An arginine at the end of a helix, set among leucines, glycines and prolines, was the most distinctive residue of the binding site. The target was a helix-turn-helix domain-containing protein from Sphingomonas, and the binder was an antibody Fv.

Target sequence: MPDPITPEEFDALYIARVKALRQLRGMTAGQMSTLLGVPAERYRKYESRTPMPHALMEQFALITGVSVEFLLTGRRVAGKGPYPDVPGPHMIEQWRADRLANGGKSARKHD

Starting design: VH: EVQLVESGGGLVQPGGSLRLSCAASGFTLSKYSMVWVRQAPGKGLEWVAFISYDGNNKYYADTMKGRFTISRDNSKNTLYLQMNSLRAEDTAVYYCTRQSDTPLMIDVWGQGTLVTVSS VL: DIQMTQSPSSLSASVGDRVTITCSASSSVYLLYWYQQKPGKSPKPWIYRATKLASGVPSRFSGSGSGTDFTLTISSLQPEDFATYYCQHELFDSQTFGQGTKVEIK

Computed backbone of the complex, before any changes:
Amino acid sequence: MPDPITPEEFDALYIARVKALRQLRGMTAGQMSTLLGVPAERYRKYESRTPMPHALMEQFALITGVSVEFLLTGRRVAGKGPYPDVPGPHMIEQWRADRLANGGKSARKHD
Amino acid sequence: EVQLVESGGGLVQPGGSLRLSCAASGFTLSKYSMVWVRQAPGKGLEWVAFISYDGNNKYYADTMKGRFTISRDNSKNTLYLQMNSLRAEDTAVYYCTRQSDTPLMIDVWGQGTLVTVSS
Amino acid sequence: DIQMTQSPSSLSASVGDRVTITCSASSSVYLLYWYQQKPGKSPKPWIYRATKLASGVPSRFSGSGSGTDFTLTISSLQPEDFATYYCQHELFDSQTFGQGTKVEIK
Repeated sequence: MPDPITPEEFDALYIARVKALRQLRGMTAGQMSTLLGVPAERYRKYESRTPMPHALMEQFALITGVSVEFLLTGRRVAGKGPYPDVPGPHMIEQWRADRLANGGKSARKHD
Repeated sequence: EVQLVESGGGLVQPGGSLRLSCAASGFTLSKYSMVWVRQAPGKGLEWVAFISYDGNNKYYADTMKGRFTISRDNSKNTLYLQMNSLRAEDTAVYYCTRQSDTPLMIDVWGQGTLVTVSS
Repeated sequence: DIQMTQSPSSLSASVGDRVTITCSASSSVYLLYWYQQKPGKSPKPWIYRATKLASGVPSRFSGSGSGTDFTLTISSLQPEDFATYYCQHELFDSQTFGQGTKVEIK
């Protein structure tokens, strides 16, 4: 069994997934912040260092066309796909390997 | 004045190819995601393809996958649709369209260019 | 893919009548739009995000609904409202139009 995802890893994947979902939908950060009703500077932090608050998750999930569960967890359930190609637990070994190469810091967090 | 002008339509045999062009004026194409929409004579609107503002994401209706390619040349302010393996069912007016930067509505439509696929 | 079904396919009404067009989605949608198309012309943006009128749209038009069921209403039909109206779910890989509702003025 692979090591459990830590809370820090969960947040890092979630932050990366929020950014990836917006990018995959072909939206600018400004367009997303407008639809969510938050200032653009605050929204940009949700894609870089601050987990997007749960209060915005339902609206974000609707805008990006995923379930709230997938937005939160990134879990891919057999028979329930297809899923968008975004960061999630299935990438944890590559994410950990990239972190070791980067001196313990995730490369994806700085994208 | 914001405009989209399509060209490249015409008569083509089944199995043939056409390349549609769409010239944008009055706005910077690279700031907008773009969509091709078609309408068969006397029928409703049908989505064909999407390309994101930066060109990194392209999506197609299922019946067009593998046959059509959307692309953009932002330096020429021009959108393209390459159509291969054309079928009679592809006969339609093809509209070049722009998604609004105010939540994703198609706000600008070209006049359309007619593609007729007939033996 | 989300299927968008409009009802009715066509209608005929008198000037001054209240007209209601419905759009039903096969699953919940958030970004729902309406377009007006007159014969021989390109479609025009009409209502965005289910309820908000596009620029230049007369106030006799309104949009309502959420989730799976949406309506476009014309409170007092005018001769210039003769057109086909399309609803649309707008999401990058699932951009589906309803089949259209043709409004004819008697």

All structures and outcomes were computed, by comparing predicted interfaces, and none was measured. Binder residues are labelled heavy or light and numbered sequentially along each chain.

At the start, heavy S33 and Y59 hydrogen-bonded to the backbone of target G26 and L24, respectively. The arginine between them, target R25, lay against light F92.

## Candidate 1

Heavy Y53D, T102V, L104F and M105G came first. Heavy Y53 had rested on target G26 and T28, and heavy L104 on target M27; the other two had no steady contact. It would seem that the set left predicted affinity lower, so the start remained the working design. The variant could not be placed reliably, leaving the cause unknown.

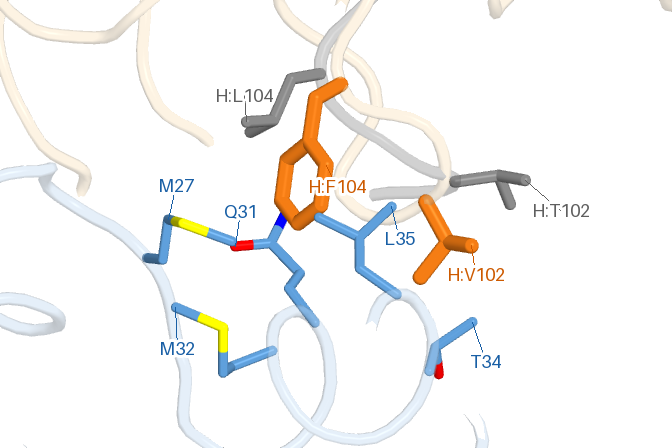
Heavy L104F and T102V, overlaid on the earlier pose near target M27, Q31 and L35, with old side chains gray, new ones orange and target residues blue. Throughout, dashed lines are the polar contacts of just the one model drawn; the discussion ignores those that don't recur across predictions.

## Candidate 2

Heavy S33N changed the serine bonded to target G26, and heavy F50Y a ring that grazed target R25 and G26. The computed verdict was that the pair greatly weakened binding. No dependable pose emerged, though both larger side chains may have crowded this turn.

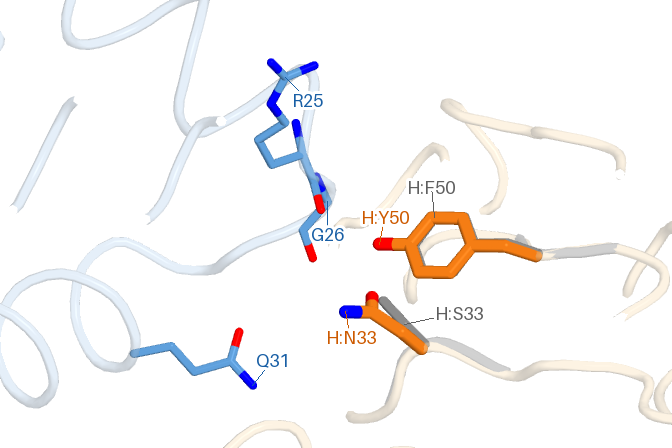
Heavy S33N and F50Y, overlaid on the earlier pose near target R25, G26 and Q31.

## Candidate 3

Heavy N56K and N57V came with light L32F and L91T. Only heavy N57 and light L91 had made steady contacts, with target L24 and G65 respectively. Predicted effect on binding: probable improvement, and this became the working design.

Heavy V57 kept the contact with target L24, plausibly suiting a leucine better than an amide had. Light T91 only brushed the target, and the other two new residues stayed clear. Light L31 reached target I63, and light E90 replaced light F92 against target R25. No single mutation could be credited.

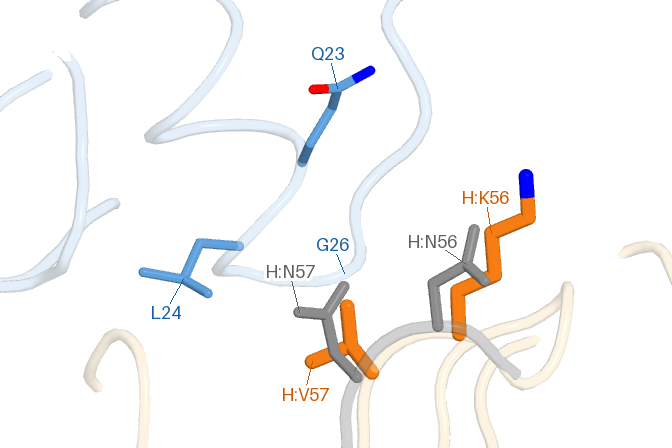
Heavy N57V and N56K near target Q23, L24 and G26.

## Candidate 4

Heavy Q99E altered a glutamine that skimmed target R25, and light F92I a ring now lying on target P82 and P84. The variant showed improved binding in the prediction, and both mutations were kept.

Heavy E99 formed a salt bridge with target R25, while light I92 settled against target L21, L24 and P84. Charge pairing, a better fit among the leucines, or both may have helped.

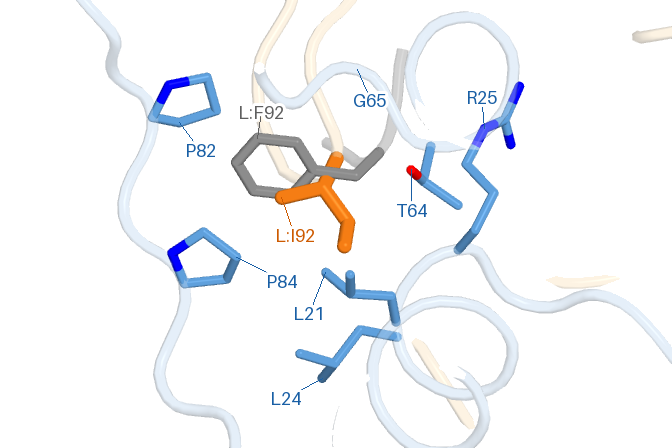
Light F92I among target L21, L24, R25, P82 and P84.

## Candidate 5

Heavy V57Q joined light E90F, T91L and I92F. In that order, the old residues had touched target G26, formed a salt bridge with R25, met P82, and lain against L21, L24 and P84. Predicted affinity seemed to end up lower.

The binder shifted, putting heavy Q57 on target L24, light L91 on target G65, and both new rings against target R25. Heavy E99 also lost its salt bridge, and packing probably could not replace the two charge pairs.

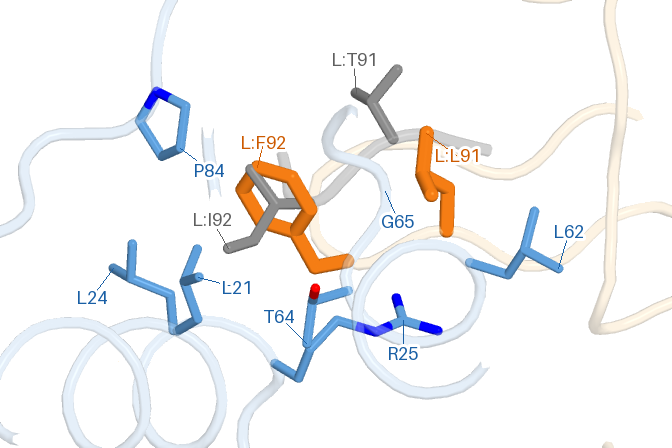
Light I92F and T91L near target L24, R25, T64 and G65.

## Candidate 6

Heavy Y53S removed a ring spanning target G26, M27 and T28, and heavy P103S replaced a proline with no steady contact by then. The model's guess was that these strengthened binding, and they entered the working design.

Heavy S53 only grazed target G26 and Q31, and heavy S103 found no partner, so the contacts did not explain the gain.

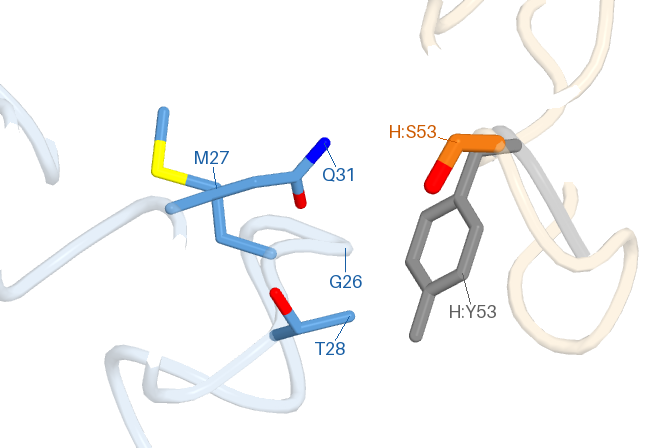
Heavy Y53S beside target G26, M27, T28 and Q31.

## Candidate 7

Heavy I106L and light K52N, both away from the target, accompanied light E90T, at an acid paired with target R25. Modelled effect on binding: probable impairment.

Light T90 still hydrogen-bonded to that arginine, but the pose moved and heavy L104 left target I63. A neutral hydroxyl was probably a poor substitute for the charge.

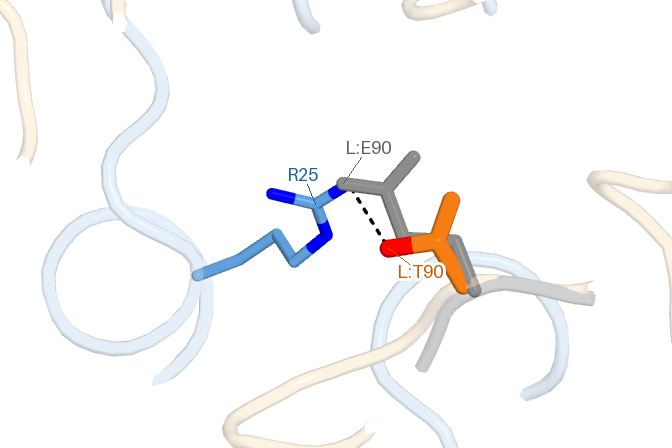
Light E90T beside target R25, with the old binder overlaid on the new pose.

## Candidate 8

Heavy S33G and L104M were combined with light S28R. Heavy L104 had leaned on target M27 and I63, while the heavy serine brushed target G26 and the light serine target G79 and G81. The variant showed sharply reduced predicted binding.

In a shifted pose, heavy M104 met target M27 and L35, light R28 skimmed target E58 and L62, and heavy G33 had no partner. Heavy E99 lost its salt bridge, a likely part of the cost.

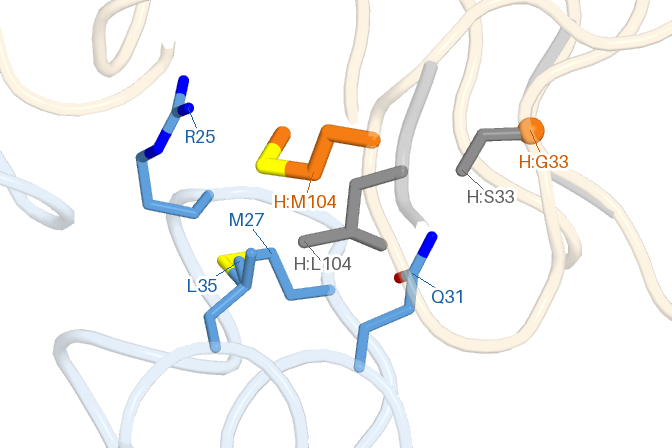
Heavy L104M and S33G near target R25, M27, Q31 and L35, with the old binder overlaid on the new pose.

## Candidate 9

Heavy S52I came with light S28H and Y30H. Heavy S52 had sat against target G26, light S28 near target G79 and G81, and light Y30 along target G65, V66 and S67. It would seem that the trio left computed affinity far lower.

The pose was too uncertain to read. Crowding at target G26 or less cover on the target G65 loop could have contributed.

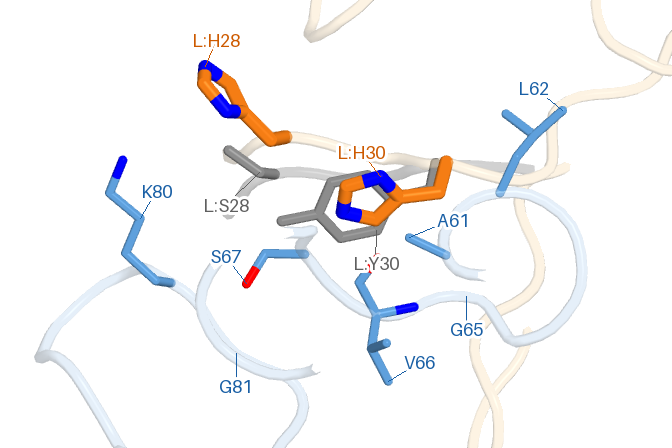
Light Y30H and S28H near target G65, V66, S67 and G81.

## Candidate 10

Heavy V57N and light I92F restored starting residues, alongside heavy S100G at a position without steady contact. The valine had touched target G26, and the isoleucine target L21, L24, R25, T64 and P84. The expectation from modelling was that binding weakened greatly.

Light F92 lay on target Y83 and P84, away from the leucines, heavy N57 made only glancing contacts, and heavy L104 left target M27. Lost nonpolar packing was a plausible cause.

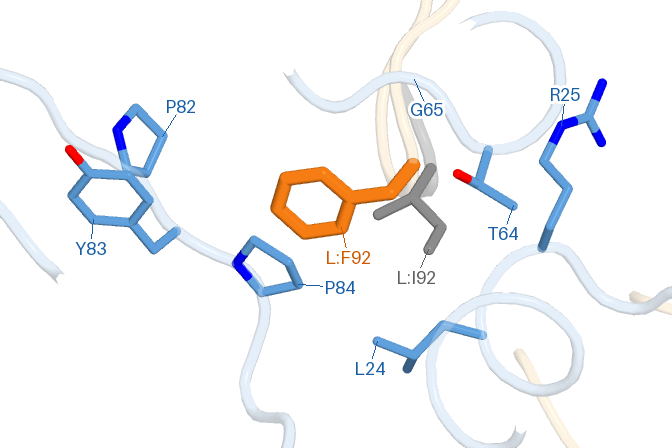
Light I92F near target L24, R25, Y83 and P84.

## Candidate 11

Heavy L29F, E99Q and D101S joined light I92E. Heavy L29 had lacked a partner, heavy E99 had paired with target R25, heavy D101 had grazed target L35, and light I92 had covered the patch around target L21 and L24. Predicted effect on binding: probable impairment, and a large one.

No trustworthy pose resulted. Neutralizing a partner of the arginine while putting charge on a greasy patch would both be expected to hurt.

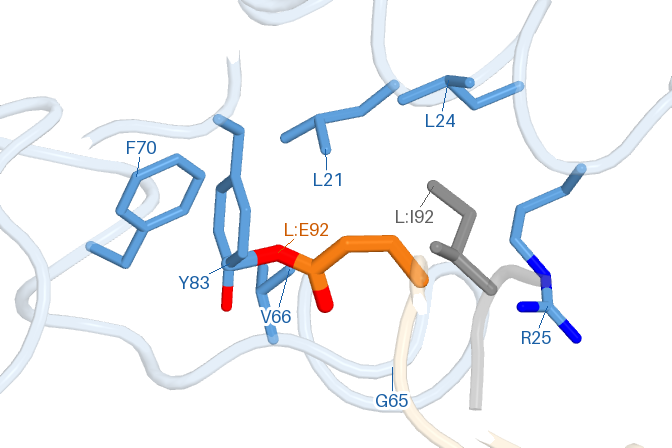
Light I92E near target L21, L24, R25 and V66.

## Candidate 12

Heavy S33G, Y59F and E99D changed residues that had, respectively, brushed target G26, hydrogen-bonded to the target L24 backbone and paired with target R25. The variant showed much reduced binding in the calculation.

Its placement was unreliable, so any reason is conjecture: phenylalanine lacks the bonding hydroxyl, and aspartate has less reach than glutamate.

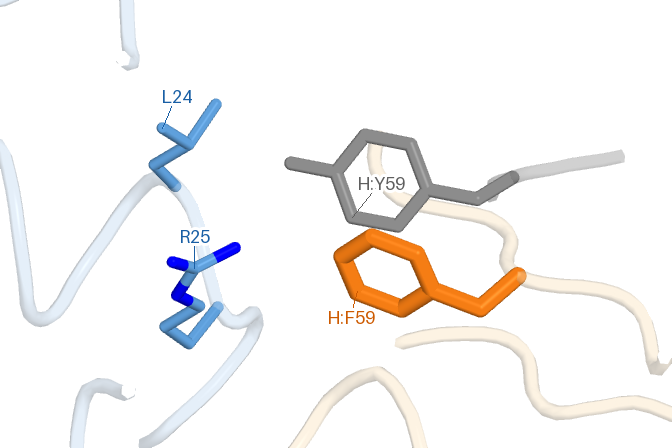
Heavy Y59F beside target L24 and R25.

## Candidate 13

Heavy D101H and light E90I removed two acids, the first just reaching target L35 and the second paired with target R25. Modelled affinity appeared to fall a long way.

The binder moved, leaving heavy H101 skimming target Q31, light I90 scarcely meeting the arginine, and light Y30 off target G65. The missing salt bridge was the likeliest cause, though it was not isolated.

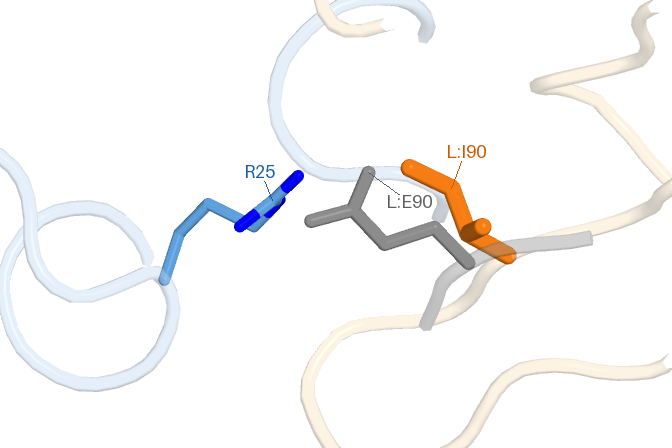
Light E90I beside target R25.

## Candidate 14

Heavy S33N returned with light R49F. The serine had grazed target G26, and the arginine had rested on target L62. The prediction was that this pair weakened binding severely.

Heavy N33 hydrogen-bonded to the target G26 backbone and light F49 met target L35. However, the pose shifted, taking heavy S52 and V57 off target G26 and heavy L104 off target I63. The new contacts apparently did not repay those losses.

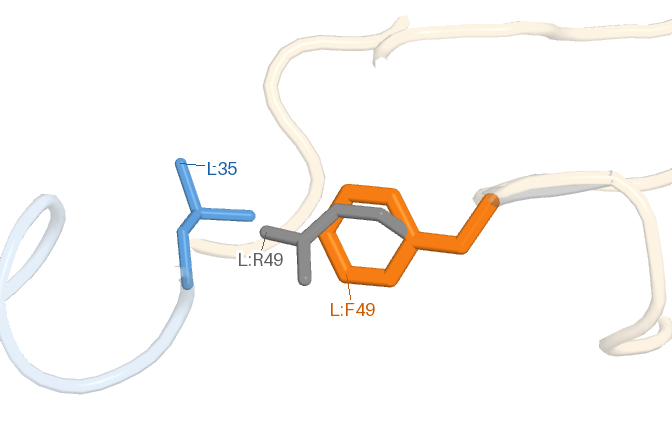
Light R49F beside target L35, with the old binder overlaid on the new pose.

## Candidate 15

Heavy I106L and light K52N reappeared with light D93G, all at positions lacking steady target contact. Computed effect on binding: probable improvement, and all three were carried forward.

None of the new residues engaged the target, and light I92 lost target L21, so the contacts offered no explanation. Candidate 7 had shared the first two mutations, which added suspicion that light E90T caused its decline.

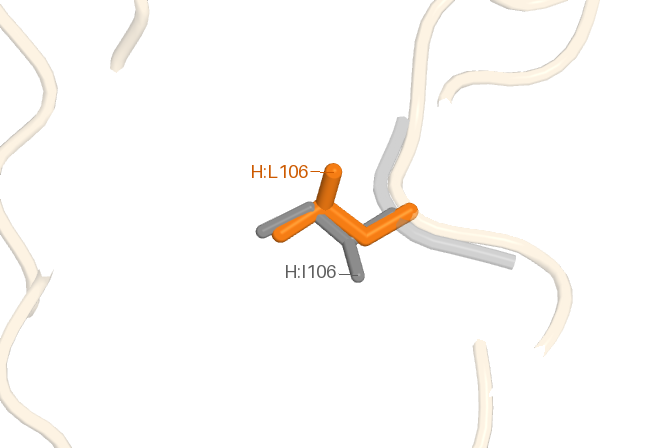
Heavy I106L, with no target residue close enough to draw.

## Candidate 16

Heavy V57I enlarged a residue lying on target G26, and light T91Y one that brushed target G65 and P82. The variant showed greatly reduced binding in the model.

Light Y91 settled on target P82, but light Y30 lost that proline and light I92 lost target R25. Heavy I57 only grazed target Q23 and G26. The added bulk may have disturbed neighbouring contacts.

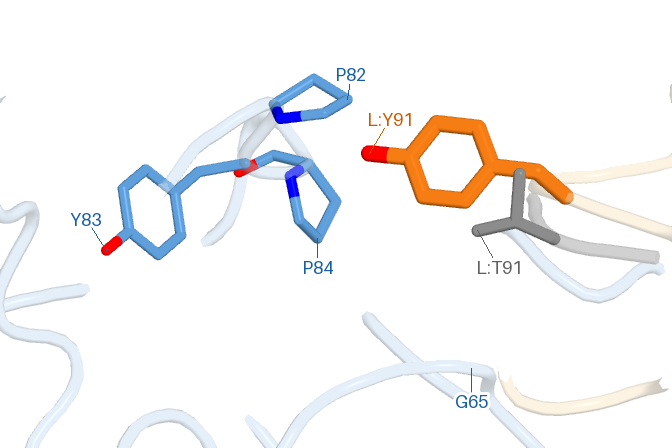
Light T91Y near target G65, P82, Y83 and P84.

## Candidate 17

Heavy Y59K came with light Y30T and L31K. Heavy Y59 had bonded to the target L24 backbone, light Y30 had covered target G65, V66, S67 and P82, and light L31 had touched target L62. It would seem that these left predicted affinity lower.

Heavy K59 kept the backbone bond, while light T30 reached only target G65 and V66. Light K31 bonded to the backbone of target L62 and I63 but sat close to target R25. Charge repulsion and reduced packing may have outweighed the added bonds.

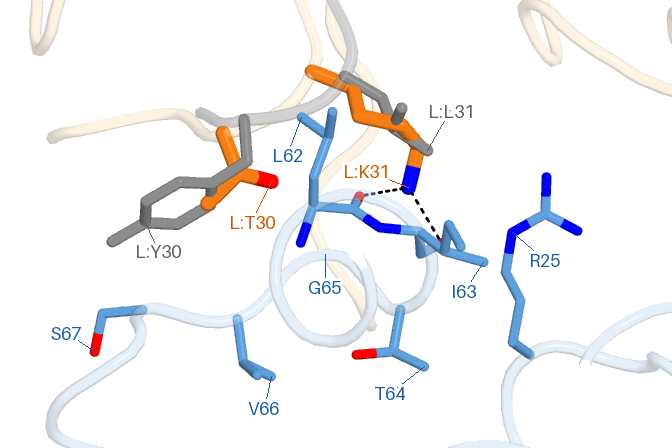
Light Y30T and L31K near target R25, L62, I63, G65 and V66.

## Candidate 18

Heavy S53R and E99Q joined light L31A. The old residues had, respectively, hydrogen-bonded to target Q31, formed a salt bridge with target R25 and leaned on target L62. The model's estimate was that binding weakened.

Heavy R53 still bonded to target Q31, but heavy Q99 offered target R25 only a neutral hydrogen bond, and light A31 hardly reached target L62. Either loss could account for the decline.

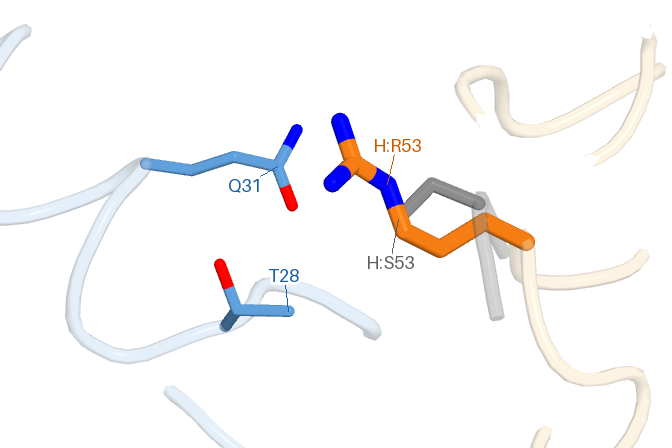
Heavy S53R beside target T28 and Q31.

## The resulting design

Candidate 15 was the best overall, with a confidently modelled interface and predicted binding far better than the start. It carried heavy Y53S, N56K, N57V, Q99E, P103S and I106L, and light L32F, K52N, L91T, F92I and D93G.

Final sequence: VH: EVQLVESGGGLVQPGGSLRLSCAASGFTLSKYSMVWVRQAPGKGLEWVAFISSDGKVKYYADTMKGRFTISRDNSKNTLYLQMNSLRAEDTAVYYCTRESDTSLMLDVWGQGTLVTVSS VL: DIQMTQSPSSLSASVGDRVTITCSASSSVYLFYWYQQKPGKSPKPWIYRATNLASGVPSRFSGSGSGTDFTLTISSLQPEDFATYYCQHETIGSQTFGQGTKVEIK

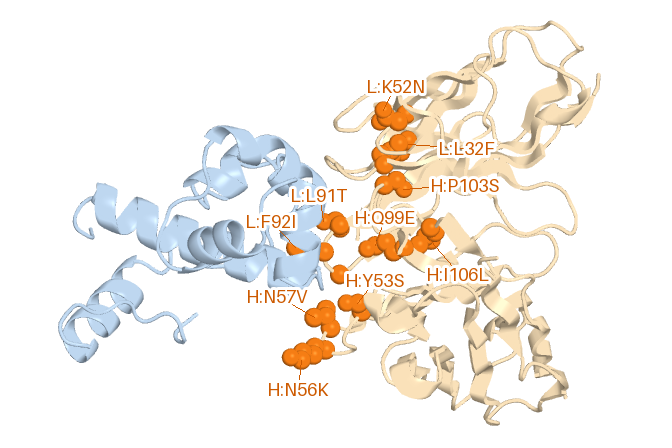
The whole final complex, with the target pale blue, the binder pale orange and side chains that differ from the start as orange spheres.

## What the predictions favored

The predictions favored glutamates at heavy 99 and light 90, both paired with target R25. Every candidate that replaced either fared worse, although each carried other mutations too.

Around that charged centre they favored nonpolar packing: isoleucine at light 92 against target L24, R25 and P84, leucine at heavy 104 against target M27, L35 and I63, and tyrosine at light 30 across target G65 to S67 and P82. Light L31 and R49 covered target L62. Compact heavy S52 and V57 lay against target G26, heavy Y59 bonded to the target L24 backbone, and heavy S53 and the backbone of heavy K31 bonded to target Q31.

The predictions disfavored combinations that put lysine at light 31 near the arginine, phenylalanine or glutamate at light 92, a larger residue than threonine at light 91, or asparagine or glycine in place of heavy S33. Extra hydrogen bonds did not rescue candidates that gave up a salt bridge or the established packing.